Engineer: This site mixes exposed hydrophobic side chains with acidic and polar groups, so a binder must cover the former while leaving the latter with partners or water. The target is the type II pantothenate kinase of Oceanobacillus, possibly a single domain of it, and the binder is a nanobody.

Target sequence: MQRIGIDAGGSLIKLAYVERERLHVKTYQYQEKDSIMNWLHMLAPQVHVYGTGGRWQDLSRIIRQSTETVEEFPAIVRGADYLLNKEVGSPKEYILVNIGTGTSIFHVDNGSFERVIGSGIGGGTWMGIGSLLTGNEKSFRELVELSAAGNHLQVDLLVKDIYGEQQAPLIQELTAANFGKLELLKASTHADQLHALTQLIGEVILSLASTVMQSKNVGKVVFIGSTIQGNKPLQDVLTSFQDMLAYEAIFLEMGAYAGAIGAMLE

Starting nanobody: QVQLVESGGGLVQPGGSLRLSCAASGFTLSDFKNIWVRQAPGKGPEWIAYIRGDRPRFRDDSTKGRFTISRDNAKNTLYLQMTSLKPEDTALYYCARTIWFDIRGYYRGPGTQVTVSS

Numbering is sequential along each chain, with no antibody scheme. How do the two meet?

Analyst: All structures and outcomes here are computed, with binding judged from modelled complexes rather than measured. The nanobody's K33, I35, W47 and Y50 gather around target residues D243 to Y247, and its R59 forms a salt bridge with D243. In CDR2, R52, R55 and R57 reach target Q214 or N217. In CDR3, W100 lies along the target helix from S207 to Q214, while I103 and Y106 meet hydrophobic residues.

Engineer: What happens with I35L and R104V?

Analyst: That mutant is a predicted loss. In the parent sequence, I35 rests against target A246 and R104 has no stable partner. The mutant cannot be placed reliably, and neither replacement can be singled out.

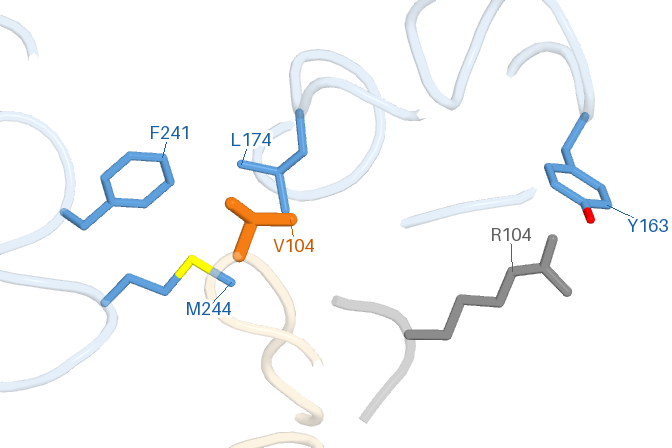
R104V laid onto the earlier pose, with the old side chain gray, the new one orange, and target Y163, L174, F241 and M244 blue. In every panel, a dashed line is a polar contact in that particular model; some don't hold up in repeat predictions, and the text doesn't count them.

Engineer: And R55M?

Analyst: The prediction is essentially unchanged, and the parent sequence stays. Arginine leans on target N217 while methionine only grazes it, suggesting that this charge contributes little.

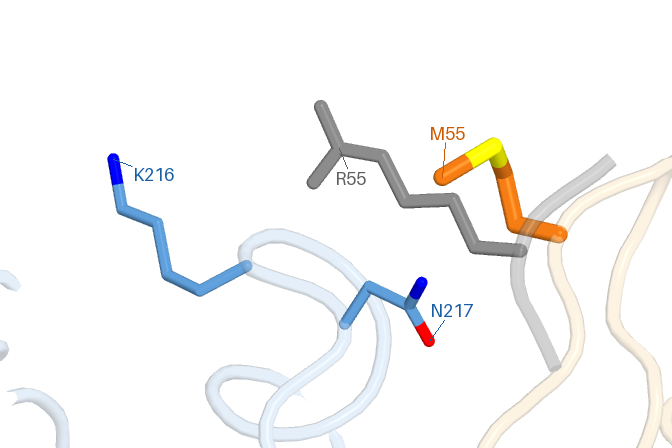
R55M beside target K216 and N217.

Engineer: What about R104Q?

Analyst: It comes out level and is not kept. Neither side chain holds a lasting target contact, and a new contact between binder W100 and target F241 brings no evident benefit.

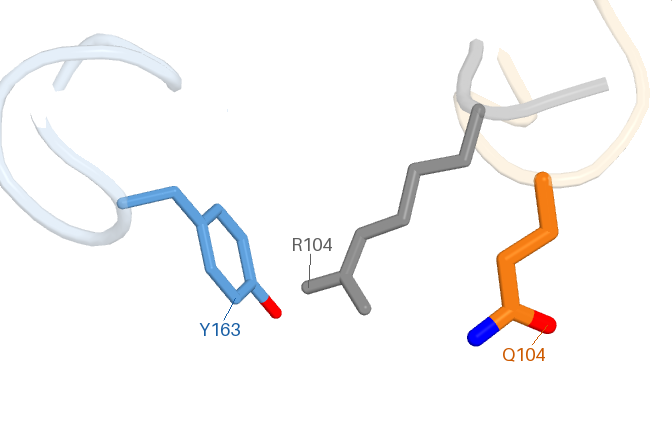
R104Q with target Y163.

Engineer: How do W100S and Y106F fare together?

Analyst: The calculation disfavors them. Beforehand, W100 covers target S207, S210, T211 and Q214, and Y106 meets target L170, I171 and M244. With no dependable model of the mutant complex, the cause could be the polar serine, the missing tyrosine hydroxyl or both.

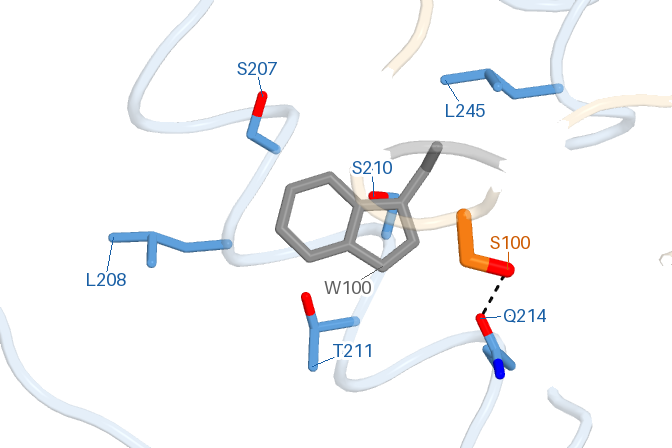
W100S with target S207, S210, T211 and Q214.

Engineer: What does K33E do?

Analyst: It gives a predicted loss. K33 donates a hydrogen bond to the backbone of target L245, and the mutant has no well-defined placement. Glutamate cannot donate that bond and may be repelled by backbone carbonyl oxygens.

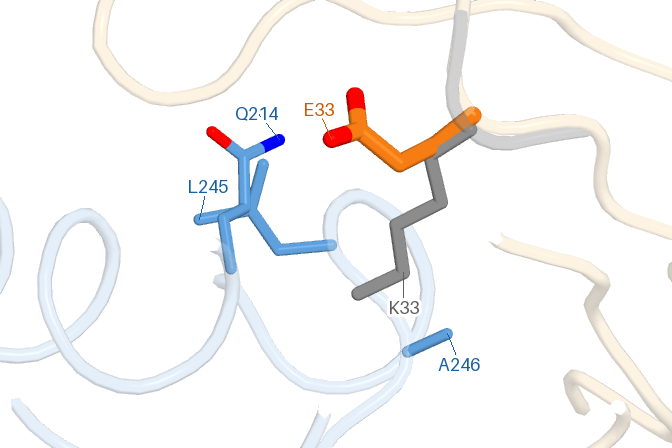
K33E laid onto the earlier pose, near target Q214, L245 and A246.

Engineer: And I103F?

Analyst: It is disfavored. I103 sits against target V159 and L174, whereas the mutant's binding mode is uncertain. Both side chains are hydrophobic, so the ring's size or shape may be the difficulty.

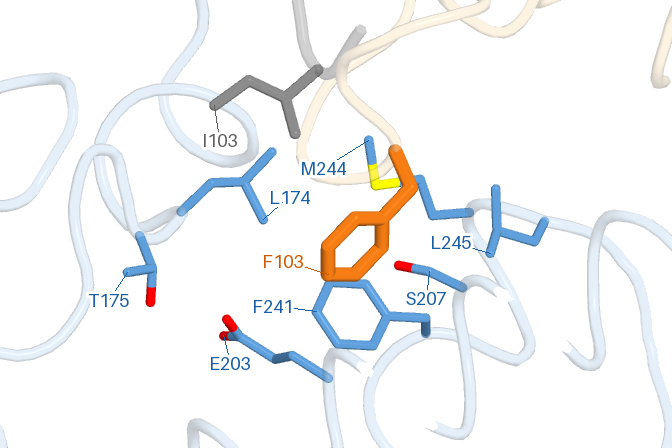
I103F laid onto the earlier pose, among target L174, E203, F241 and M244.

Engineer: What comes of R59N with W100H?

Analyst: A loss is predicted. Asparagine cannot reproduce the salt bridge from R59 to target D243, and histidine offers the target helix a smaller, more polar ring. No trustworthy pose emerges, and the two effects cannot be separated.

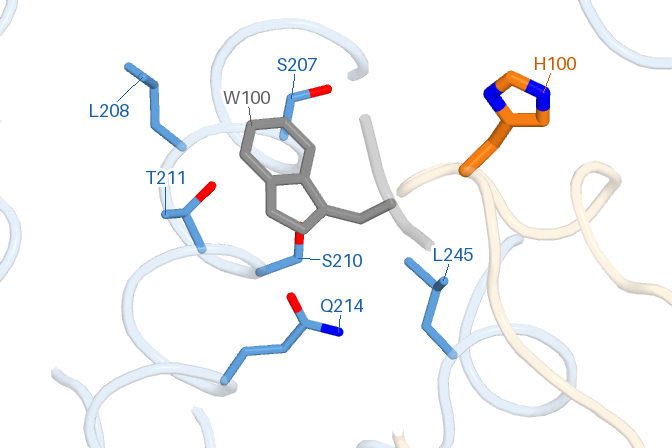
W100H laid onto the earlier pose, by target S207, S210, T211 and Q214.

Engineer: And K33Y with W100Q?

Analyst: This pair is disfavored, so the starting nanobody remains the parent sequence. It removes both the amine bonded to target L245 and the ring lying on the helix. The mutant's placement is too uncertain to show what takes over.

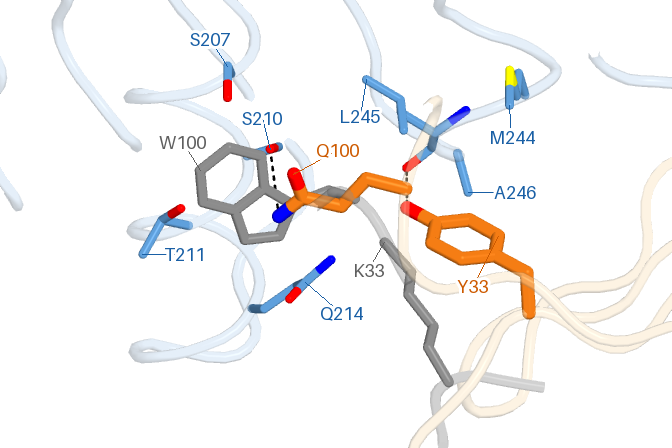
W100Q and K33Y with target S210, T211, Q214, L245 and A246.

Engineer: How about R52N and T98V?

Analyst: They bring a predicted gain and enter the parent sequence. N52 keeps the hydrogen bond to the backbone of target Q214 and now rests against N217 instead. T98 only skims target M244 and L245, whereas V98 settles against L245, plausibly because a methyl in place of a hydroxyl suits leucine. Binder W47 loses its contacts with target Y247. Either replacement could account for the gain.

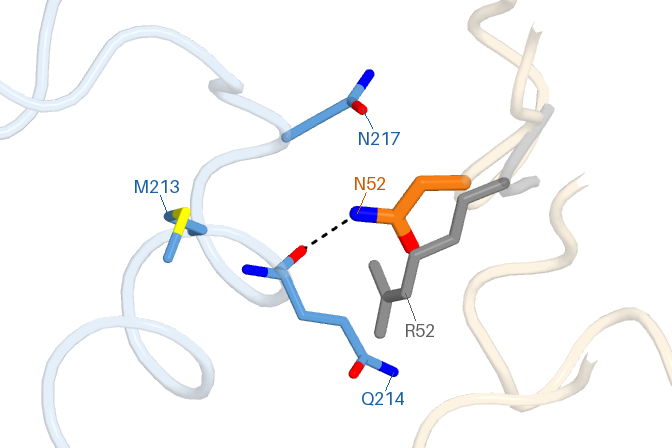
R52N beside target M213, Q214 and N217.

Engineer: What follows from R57P and R59K?

Analyst: The calculation disfavors this mutant. R57's glancing contact with target N217 disappears, and K59 fails to keep the salt bridge to target D243. Binder K33, N52 and V98 also lose contacts, though R55 and I103 gain some. Lysine's shorter reach or proline's backbone constraint may shift the interface.

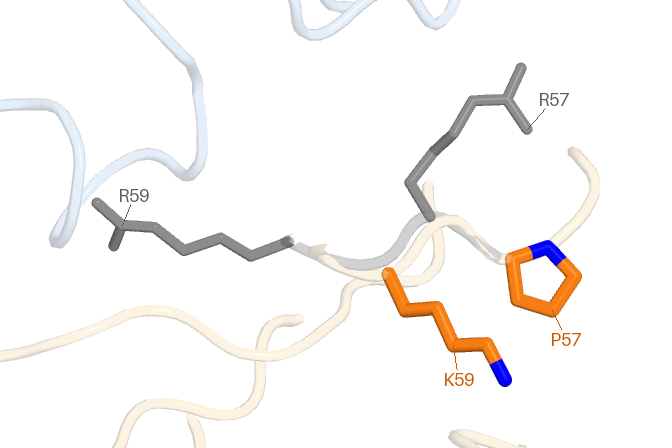
R59K and R57P, with the old binder laid onto the new pose.

Engineer: And V98R?

Analyst: That is a predicted loss. Arginine still touches target L245 and adds a hydrogen bond to S210, but binder K33, I35 and N52 lose contacts with target A246, L245 and N217, respectively. The long, charged side chain seems to unsettle its neighbors.

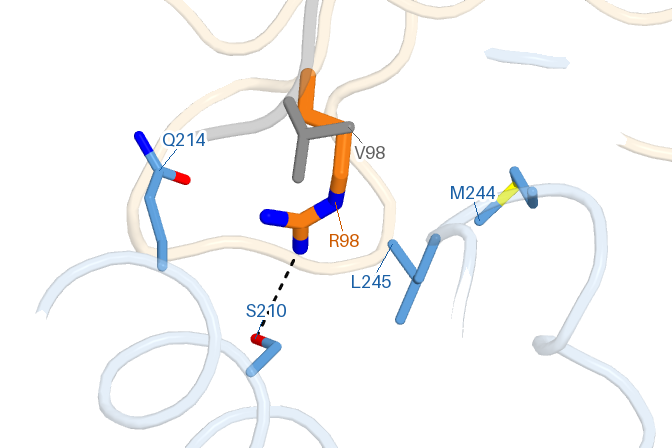
V98R among target S210, Q214, M244 and L245.

Engineer: What does F101G do?

Analyst: It is favored and carried forward. The phenylalanine only brushes target S207, while the glycine backbone hydrogen-bonds to target T211. Binder R104 also gains a hydrogen bond to target N178 and a salt bridge with E203. Removing the ring and freeing the backbone probably lets CDR3 settle closer.

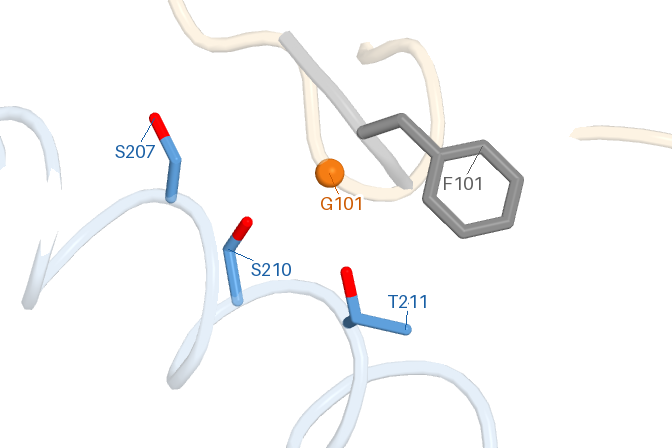
F101G alongside target S207, S210 and T211.

Engineer: And R55K with W100A?

Analyst: The predicted gain is large, and this mutant becomes the parent sequence. K55 lies against target N217 as arginine does. A100 retains tryptophan's contacts with target T211 and Q214 but gives up S215, and the backbone of binder G101 gains a hydrogen bond to target S210. A small side chain may help the loop fit the helix, although neither replacement is tested alone.

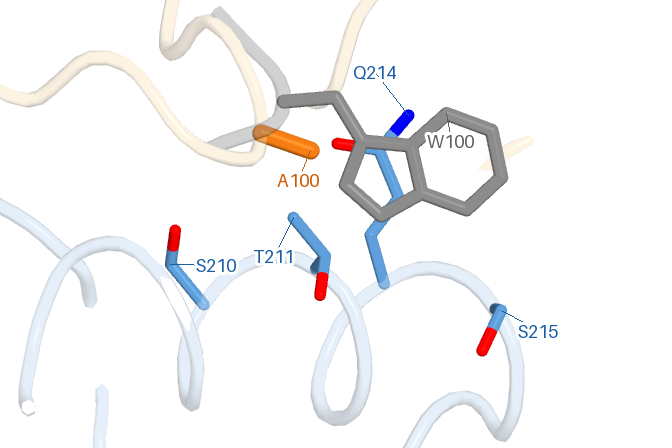
W100A with target S210, T211, Q214 and S215.

Engineer: How does R57N fare?

Analyst: It makes no appreciable predicted difference and is not retained. Arginine bonds to the backbone of target N217, and asparagine also hydrogen-bonds to that residue, perhaps an even trade. Binder K33 adds a bond to the backbone of target A246.

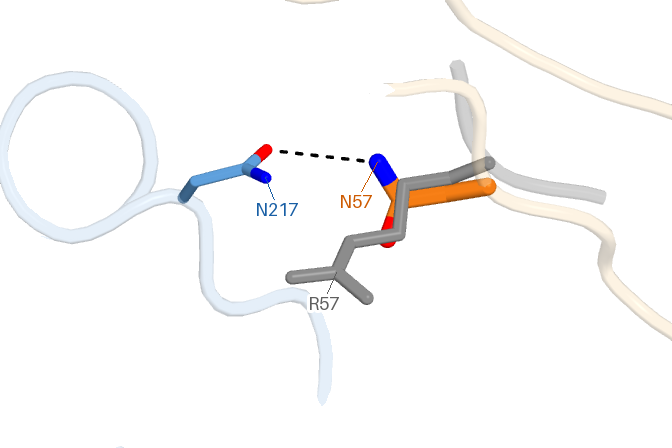
R57N next to target N217.

Engineer: What about D31Y and D102Y?

Analyst: Together they are disfavored. Binder position 31 only grazes target Q214 either way, and position 102 has no steady partner. Elsewhere, I103 leaves target E203, while K33 gains a bond to the backbone of target A246. Contacts at the replaced positions do not explain the result.

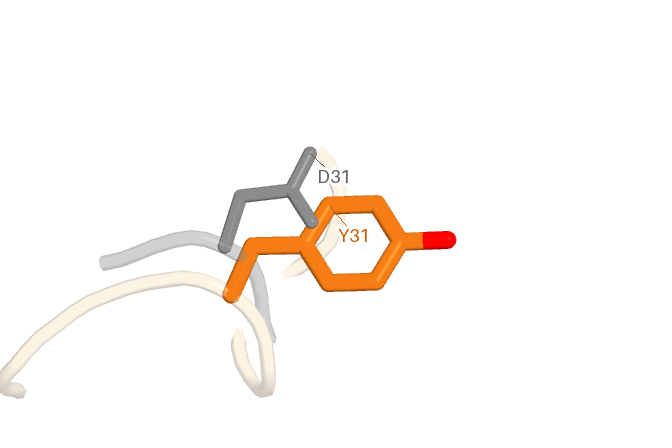
D31Y, with no target residue close enough to draw.

Engineer: And R57H with I103T?

Analyst: The result is a predicted loss. H57 still hydrogen-bonds to target N217, but T103 keeps only F241 of isoleucine's target partners, E203 and F241. Binder A100 loses target T211, although K33 and N52 gain hydrogen bonds. Threonine may be too small or polar here, but its effect is not isolated.

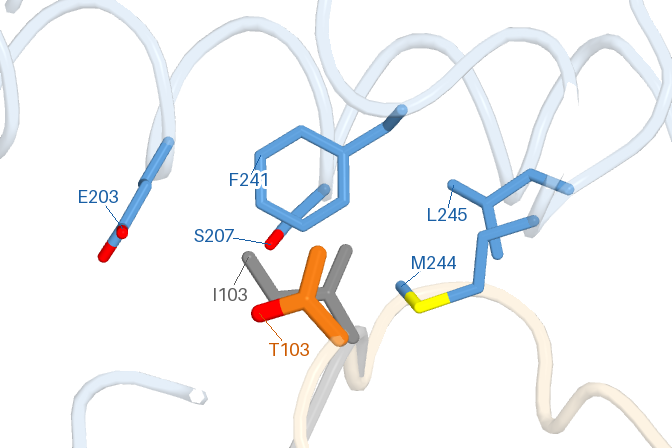
I103T among target E203, S207, F241, M244 and L245.

Engineer: Which design comes out best overall?

Analyst: The one carrying R52N, R55K, T98V, W100A and F101G. It shows a large predicted gain over the start, with a confidently modelled interface.

Its sequence is: QVQLVESGGGLVQPGGSLRLSCAASGFTLSDFKNIWVRQAPGKGPEWIAYINGDKPRFRDDSTKGRFTISRDNAKNTLYLQMTSLKPEDTALYYCARVIAGDIRGYYRGPGTQVTVSS

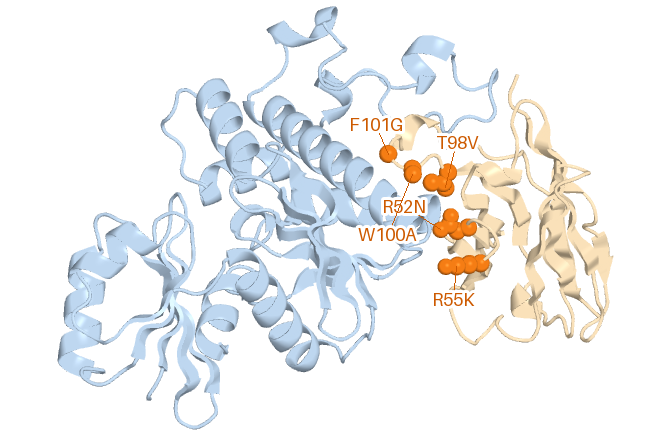
The whole final complex, with the target pale blue, the binder pale orange and side chains that differ from the start as orange spheres.

Engineer: So what does this target want from a binder?

Analyst: The predictions favor small CDR3 residues against the target helix from S210 to Q214, with alanine at binder position 100 and glycine at 101. Only the glycine's benefit is isolated. They also favor modest aliphatic side chains nearby: V98 and I35 on target L245, and I103 on target F241. The binder's aromatic W47 and Y50 cover target A246, and its Y106 covers target I171 and M244.

Around that core, the favored design pairs R59 with target D243, R104 with target E203, and K33 with the backbone of target L245. Binder N52 and R57 supply hydrogen bonds around target Q214 and N217, and positions 55 and 57 tolerate some variety. The calculation argues against glutamate at binder position 33, arginine at 98 and phenylalanine at 103. On the weaker evidence of paired replacements, it also disfavors giving up R59 or placing threonine at 103.